# Designing a small binder for a DUF2795 protein from Aquifex aeolicus

A tryptophan is the landmark of this site on the target, a DUF2795 domain-containing protein from Aquifex aeolicus. It sits on a helix near leucines, isoleucines and alanines, with polar loops on either side. The binder is an 87-residue miniprotein that meets this surface mainly with its first and third helices. All structures and outcomes here are computed, and none comes from an experiment.

Target sequence: MGTMPRRALGWTAEVLKRLHGINYPITKDTLREKLAGMSIRGVPVERVIDEIEVDKFDTPRDVLHYIAEAVHKLEERGEIPTETRKGIRWAAEVLKRIHGEHFPMDKQKLKEKLAGLYWRGVPIEKVIDAMEVEQVESPADLLHQLSIAIKKLEEQGEVA

Starting binder sequence: DEEEEEESSEEMPEFIMQEALLFVQTLEKLIGPELTPEEMKMIKERMFQVAKELMKDPKITRQEAVNRMISVMIEVLMEILEFDFDN

A model of the two together, with the target as the first chain:
């Protein structure tokens, strides 16, 4: 297969492609040279590399690890646009939290199991409170009711 | 005083199919804008594949079916995320 989904070919695949066949360890300067002209979510990769706290990389895995860490720090500071896939992460975490639980589940139980989750800065408790049902009948029903509540909050200007 | 819940042979397959359909529809609404058409297709294919397998198990309980669907969907979502952010 000569083509992967665009998402699978994001910055990770491009980095590995540009570093193919290189001899490790490499320095930050080598990394800048090899990744020159690349961008991550519209930010020049040089800016991401400047955020990395180490000067030497022993393996391709080290490079990916430190770039990922730098991207995360920049994202938290608002210096790089947020990942367009954060909803996917959130959905996966919701499902992990309720795996093995018995349904139906009421709002109180949902708050206990989903505590600490946020949807675009909004605590999950606020999303659950916005649900128009008092219990959910299944995992799919839970995601359904959460999506309705999120849309309601977005229309009210309470979610970015 | 335990109530024995007897599910008909048609009731469990209907529950499984309806749960799978709602899962797919809801994921498409909730996170669809973040997914490529290929990723959404993968989610649909994997969910319906597991639903089809679960409907063949005459002894499966509602709880077991739901947990299996959750496990499969977690796996698929994590695969999508790992392709994008390999660390």
């Amino acid at each position: 297969m000569g083509t992967m989904p665009r998402r699978a070919l994001g910055w990770t695949a491009e980095v590995l492609k540009r570093l193919h066949g290189i001899n490790y360890p490499i320095t930050k300067d080598t990394l800048r040279e090899k990744l020159a002209g690349m961008s991550i979510r519209g930010v020049p990769v040089e800016r991401v590399i400047d955020e990395i706290e180490v000067d030497k990389f022993d393996t391709p895995r080290d490079v990916l690890h430190y770039i990922a860490e730098a991207v995360h720090k920049l994202e938290e500071r608002g210096e790089i646009p947020t990942e367009t896939r954060k909803g996917i992460r959130w959905a996966a975490e919701v499902l992990k939290r309720i795996h093995g639980e018995h349904f139906p589940m009421d709002k109180q139980k949902l708050k206990e199991k989903l505590a600490g989750l946020y949807w675009r800065g909004v605590p999950i408790e606020k999303v659950i409170d916005a649900m128009e049902v008092e219990q959910v009948e299944s995992p799919a029903d839970l995601l359904h009711q959460l999506s309705i509540a999120i849309k309601k909050l977005e229309e009210q200007g309470e979610v970015a | 005083d335990e109530e024995e819940e007897e599910e008909s042979s048609e009731e469990m397959p209907e529950f499984i199919m309806q749960e799978a359909l709602l899962f797919v529809q809801t994921l498409e609404k909730l996170i669809g804008p973040e997914l490529t058409p290929e990723e959404m297709k993968m989610i649909k294919e994997r969910m319906f594949q597991v639903a089809k397998e679960l409907m063949k198990d005459p002894k499966i309980t509602r709880q077991e079916a739901v947990n299996r669907m959750i496990s499969v969907m977690i796996e698929v979502l994590m695969e999508i995320l790992e392709f994008d952010f390999d660390n």

Every substitution is in the binder, and each variant is built on and compared with the best design so far.

## The two ends of the first helix

We begin with isoleucine in place of Glu34 and glutamate in place of Ile80. Glu34 hydrogen-bonds to the backbone of target Gly87 and Ile88, while Ile80 only grazes target Ile88. Introducing this pair greatly lowers predicted affinity. No reliable pose emerges, so any explanation is tentative, but isoleucine cannot make glutamate's side-chain hydrogen bonds.

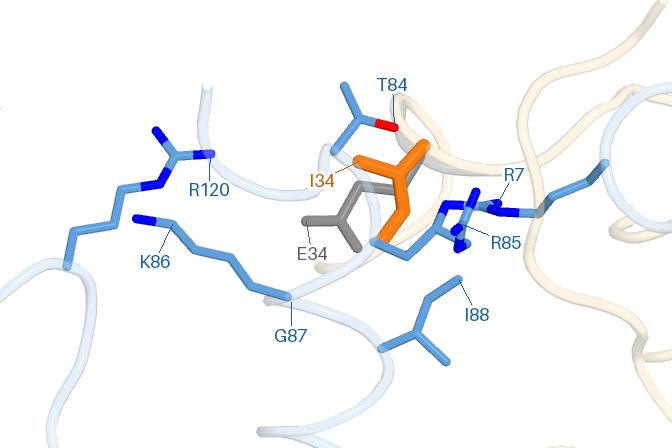
Isoleucine (orange) in place of Glu34 (gray), laid onto the earlier pose, with target residues including Arg85, Gly87 and Ile88 in blue. Here and below, any dashes link polar atoms that lie close in one sampled model; the text goes by what most predictions agree on, which may be fewer bonds.

Next come aspartate in place of Glu19, which hydrogen-bonds to target Ser138 and the Ala140 backbone, and alanine in place of Val66, which rests on target Pro139. If these are introduced, the predicted verdict is little change. Asp19 loses the bonds while Ala66 still reaches the proline, suggesting that those bonds are dispensable.

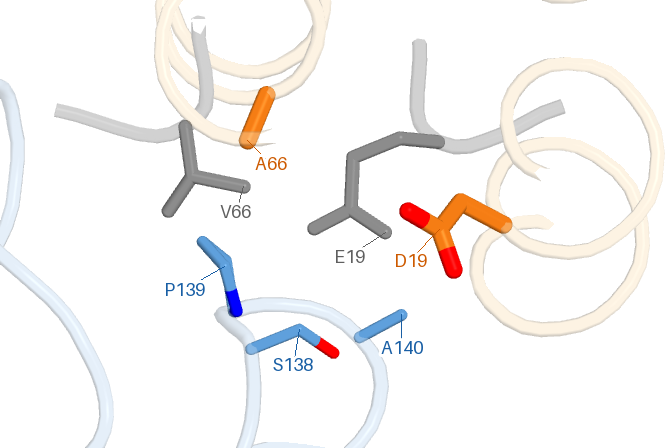
Aspartate in place of Glu19 and alanine in place of Val66, with target Ser138, Pro139 and Ala140.

Consider alanine in place of Leu30, which lies against target Trp90, Trp119 and Ser147, with arginine in place of the backbone-binding Glu34. Modeled together, they appear to impair binding severely. The pose shifts, Ala30 leaves both tryptophans, and Arg34 merely brushes target Thr84. Lost nonpolar packing and lost hydrogen bonds could both contribute.

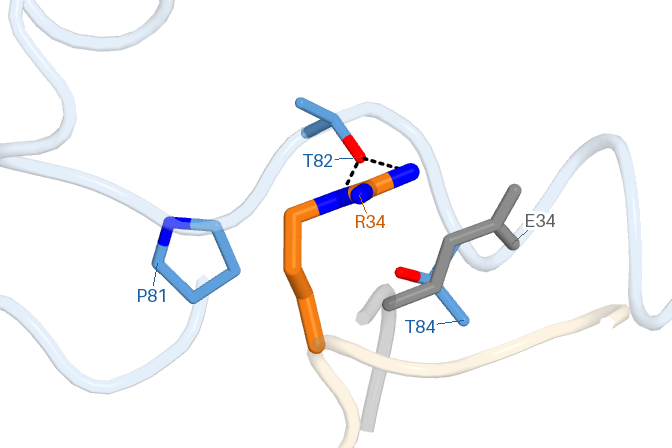
Arginine in place of Glu34, with the old binder laid onto the new pose, near target Pro81, Thr82 and Thr84.

Another variant has glutamine in place of Glu34, valine in place of Phe83 and tyrosine in place of Asp86. Glu34 binds the target backbone, Phe83 touches target Ala8, and Asp86 has no steady partner. Introducing them lowers predicted affinity. Gln34 still bonds to the backbone, now at target Lys86 and Gly87, and the other two make only glancing contact. These backbone groups begin a helix, where a negative charge is generally welcome, so a neutral amide may serve less well.

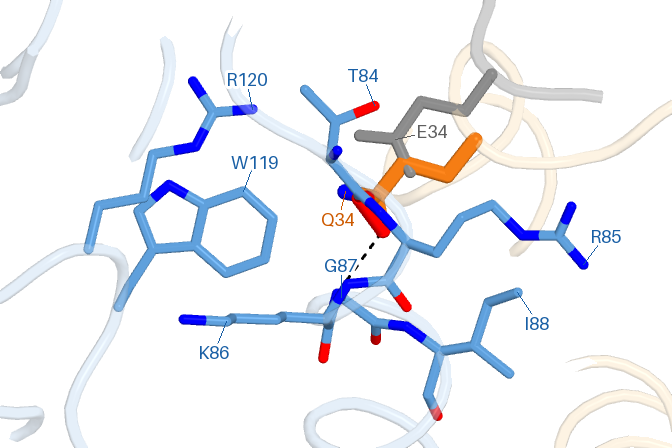
Glutamine in place of Glu34, beside target Thr84 through Ile88.

Now take glutamine in place of Glu19, the partner of target Ser138 and Ala140, and alanine in place of Val50, which has no steady target contact. The predicted verdict is improvement, and this becomes the best design so far. Gln19 barely reaches the serine, while binder Gln63 gains a hydrogen bond to target His102 and some packing elsewhere is lost. The contacts offer no clear explanation.

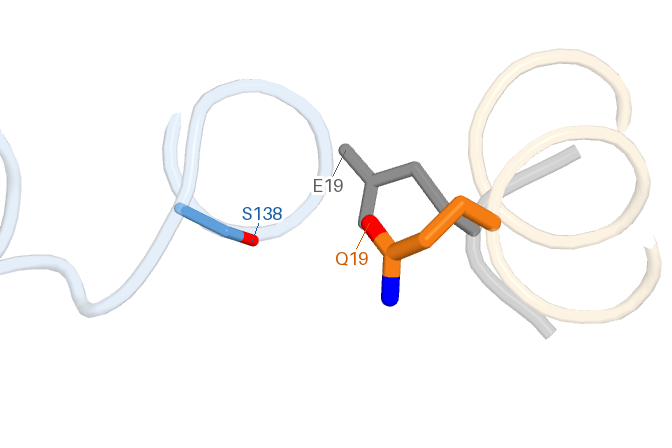
Glutamine in place of Glu19, with the old binder laid onto the new pose, beside target Ser138.

We turn to phenylalanine in place of Glu34, still bonded to the target backbone, and tyrosine in place of Leu81, which contacts target Ile88 and Arg89. In the model, they appear to impair binding severely. The pose moves, Phe34 reaches target Trp119, and both new rings lose contact with target Ile88. Aromatic packing seems a poor exchange for the backbone bonds.

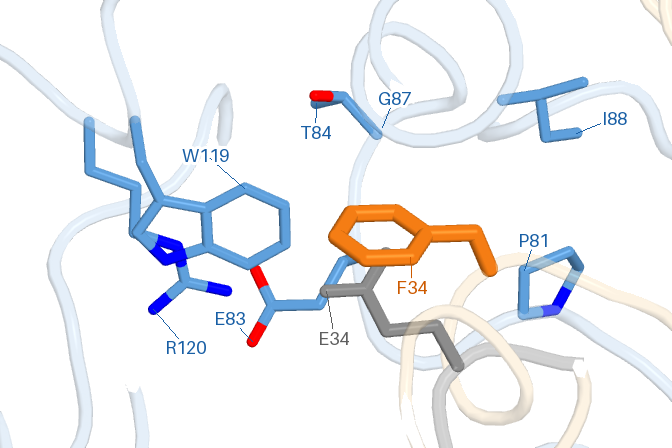
Phenylalanine in place of Glu34, near target Glu83, Thr84, Gly87 and Trp119.

## The middle of the interface and the binder's tail

Here we have serine in place of Thr26, which lies against target Leu143 and His144, and glycine in place of Val66, on target Pro139. Introducing them greatly raises predicted affinity, and both are carried forward. Ser26 keeps its neighbors and adds a hydrogen bond to the backbone of target His144, while Gly66 scarcely touches the proline. Binder Gln19 now bonds to target Ser138, and binder Leu22 regains target Ala140 and His144. Smaller residues may let the helices settle better, though neither substitution is tested alone.

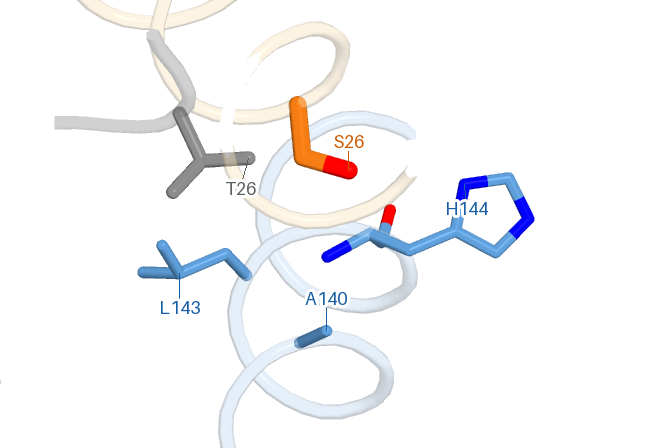
Serine in place of Thr26, with target Ala140, Leu143 and His144.

The next pair is glutamate in place of Gly66 and tyrosine in place of Asn87, residues that only skim target Pro139 and Thr84, respectively. If these are introduced, the predicted verdict is impairment. Glu66 presses on the proline, and Tyr87 reaches target Glu14, Arg18 and Met38. Despite the added contact, a charge beside a nonpolar ring may be costly.

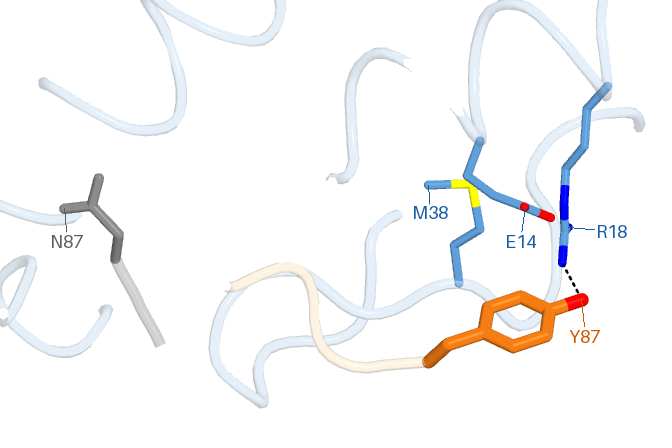
Tyrosine in place of Asn87, with the old binder laid onto the new pose, near target Glu14, Arg18 and Met38.

Glutamine now goes in place of both Asn67, which bonds to the backbone of target Gly100, and Asn87, which skims target Thr84. The modeled pair appears to leave binding about the same. Gln67 keeps the bond and adds another to the target Glu101 backbone, while Gln87 makes little contact. This loop seems to accept either amide.

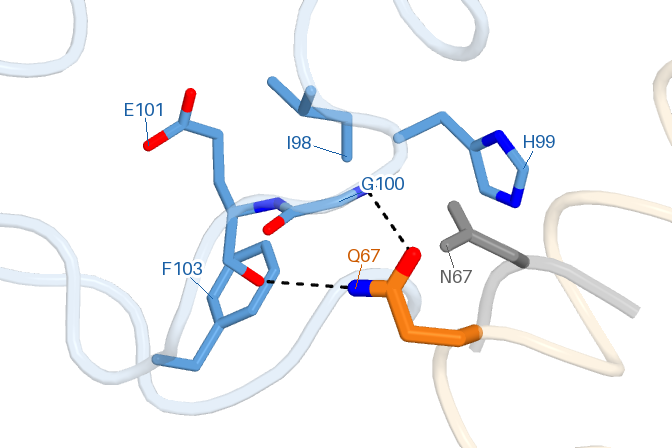
Glutamine in place of Asn67, beside target His99, Gly100 and Glu101.

Take threonine in place of the backbone-binding Glu34, with tryptophan in place of Met78, which touches target Leu9 and Lys96. Introducing these sharply lowers predicted affinity. Thr34 bonds to target Arg85 only through its own backbone, and Trp78 just grazes target Ala92. Threonine is probably too short to stand in for glutamate, and the bulky ring may fit poorly.

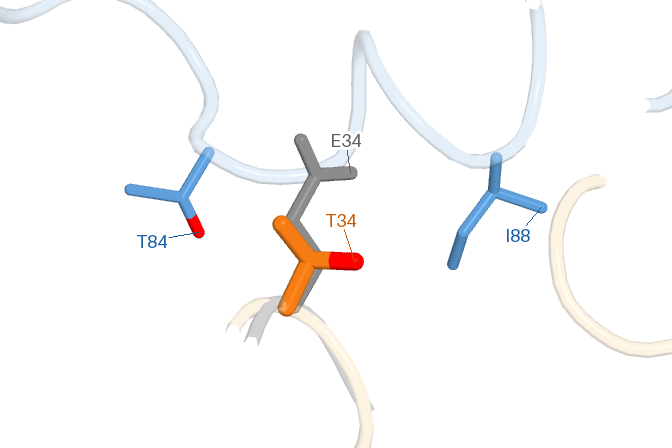
Threonine in place of Glu34, with the old binder laid onto the new pose, near target Thr84 and Ile88.

Next are glutamate in place of Lys29, which brushes target Ser147, and leucine in place of Ile31, which sits on target Gly87, Ile88 and Ala91. The predicted verdict is impairment. Leu31 keeps the same partners and Glu29 stays marginal, but binder Leu30 trades target Leu143 for Trp119. A subtle change of fit is possible, though the cause is unclear.

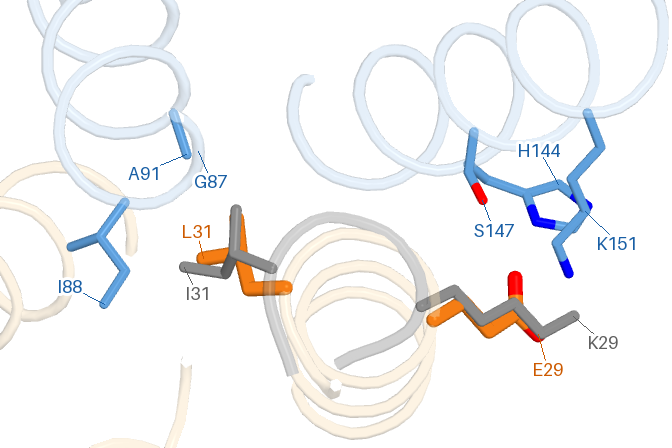
Leucine in place of Ile31 and glutamate in place of Lys29, with target Gly87, Ile88, Ala91, His144, Ser147 and Lys151.

Near the binder's tail, consider asparagine in place of Asp84, salt-bridged to target Arg85, and histidine in place of Phe85, which touches target Pro5. In the model, binding appears essentially unaffected. Asn84 stays against the arginine without the salt bridge, and His85 has no steady partner. These peripheral contacts probably contribute little.

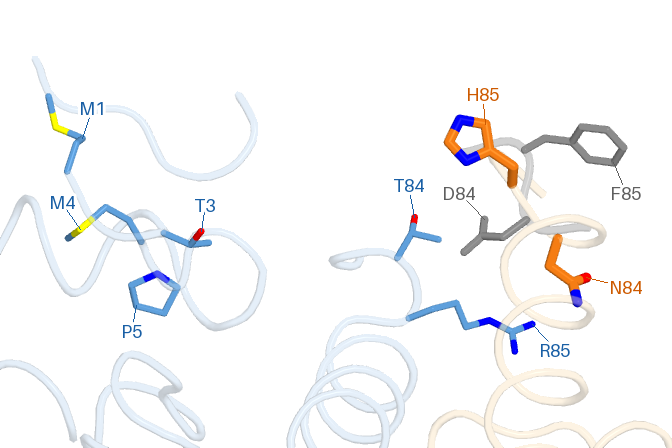
Histidine in place of Phe85 and asparagine in place of Asp84, near target Pro5 and Arg85.

## The nonpolar faces of the helices

This variant has tyrosine in place of Leu22, which contacts target Ala140 and His144, and phenylalanine in place of Ile31, on target Gly87, Ile88 and Ala91. Introducing the two rings greatly lowers predicted affinity. Tyr22 gains a hydrogen bond to target Asp141, and Phe31 reaches target Trp90 and Trp119. However, binder Leu30 loses target Trp90 and Leu143, which suggests that the added bulk crowds it out.

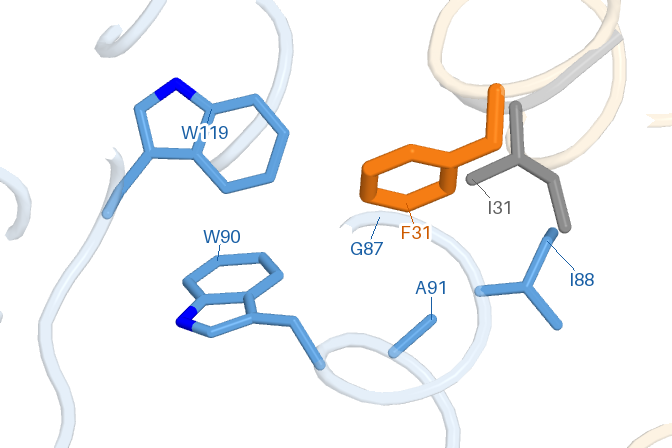
Phenylalanine in place of Ile31, with the old binder laid onto the new pose, among target Gly87, Ile88, Trp90, Ala91 and Trp119.

Now consider isoleucine in place of Leu22, on target Ala140 and His144, and glutamate in place of Leu30, on target Trp90, Leu143 and Ser147. If these are introduced, the predicted verdict is severe impairment. Ile22 keeps only the alanine, and Glu30 only the serine. A carboxylate is likely ill suited to this nonpolar patch.

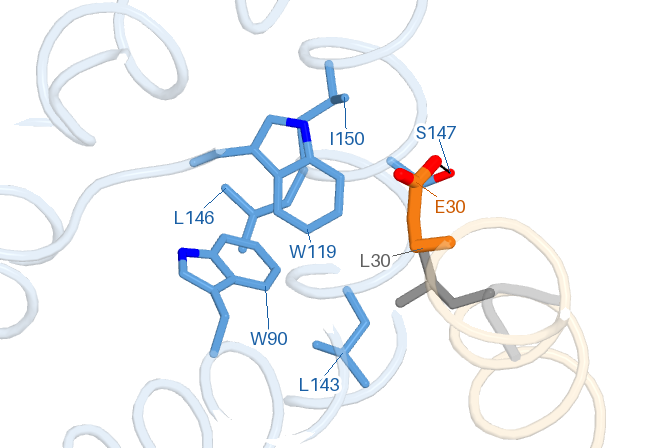
Glutamate in place of Leu30, with target Trp90, Trp119, Leu143 and Ser147.

With the same starting contacts, we examine alanine in place of Leu22 and glutamine in place of Leu30. This modeled pair also appears to impair binding severely. Ala22 hardly reaches target Ala140, Gln30 retains only target Ser147, and binder Ser26 loses its hydrogen bond. Since glutamine is neutral, lost nonpolar packing is a likelier common cause than charge alone.

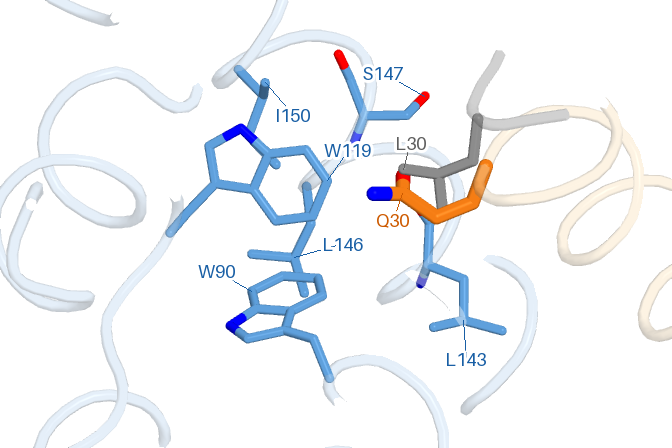
Glutamine in place of Leu30, with target Trp90, Trp119, Leu143 and Ser147.

Leucine next goes in place of both Phe23, which lies on target Leu95, Ala140 and Leu143, and the backbone-binding Glu34. Introducing them lowers predicted affinity. The pose shifts, Leu23 loses both target leucines, and Leu34 touches target Thr84 and Gly87 without hydrogen bonds. Either loss could account for the result.

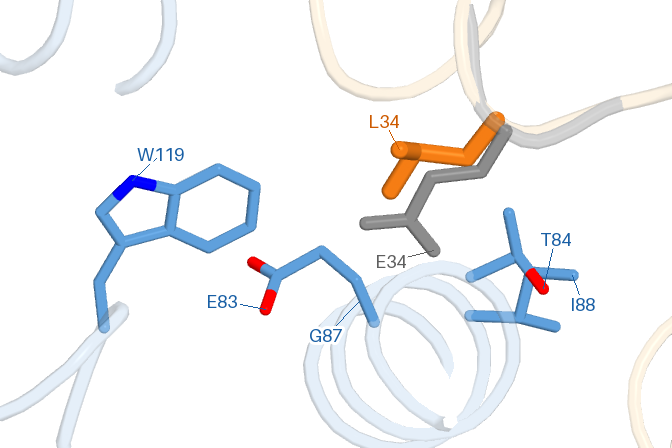
Leucine in place of Glu34, with the old binder laid onto the new pose, near target Thr84, Gly87 and Ile88.

Consider aspartate in place of Glu4, tryptophan in place of Phe15 and valine in place of Ile70. Of the old residues, only Ile70 steadily contacts the target, at Leu95, Ile98, His99 and Pro139. The predicted verdict is improvement, and all three are kept. Val70 retains those partners, Trp15 grazes target Ser138, and Asp4 has no steady contact. Binder Ile74 now reaches target His99, perhaps because valine leaves more room, but the credit cannot be assigned.

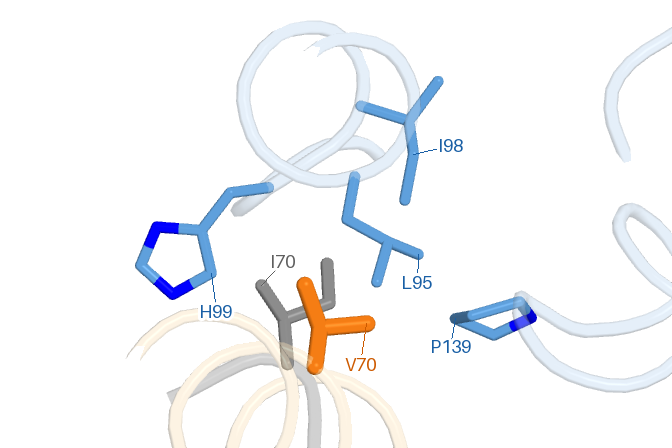
Valine in place of Ile70, with target Leu95, Ile98, His99 and Pro139.

## What the target wants from a binder

That variant is the best overall, with a confidently modeled interface and far better predicted binding than the start. It carries Asp4, Trp15, Gln19, Ser26, Ala50, Gly66 and Val70.

Final binder sequence: DEEDEEESSEEMPEWIMQQALLFVQSLEKLIGPELTPEEMKMIKERMFQAAKELMKDPKITRQEAGNRMVSVMIEVLMEILEFDFDN

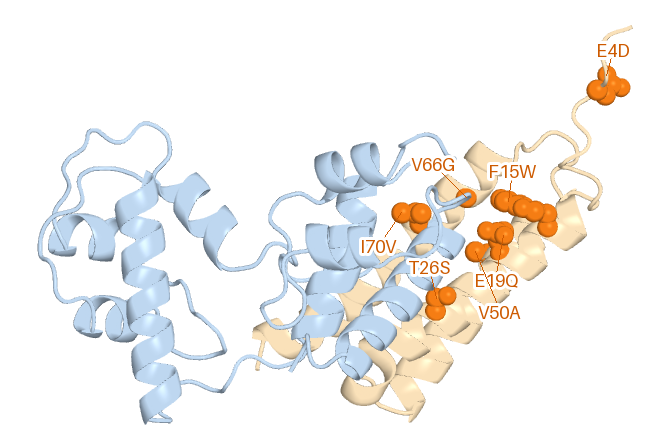
The whole final complex, with the target pale blue, the binder pale orange and the side chains that differ from the start as orange spheres.

The predictions favor glutamate at binder position 34, bonded to the backbone of target Lys86 through Ile88, and leucine at position 30, against target Trp90 and Leu143. Every variant replacing either fares worse, although each also carries other substitutions. Binder Leu22, Phe23 and Ile31 extend the nonpolar face and appear best retained.

On the binder's third helix, the models favor aliphatic side chains at positions 70, 74, 77 and 81, along the target helix bearing Ile88 and Leu95. Amides at binder positions 63 and 67 suit the backbone of the loop around target Gly100. Small residues at binder positions 26 and 66 are favored as a pair, while positions 84 and 85 seem tolerant.

The predictions argue against polar or very small residues at binder position 30, aromatic bulk at 22 and 31 together, and giving up the glutamate at 34, even when the replacement brings new contacts.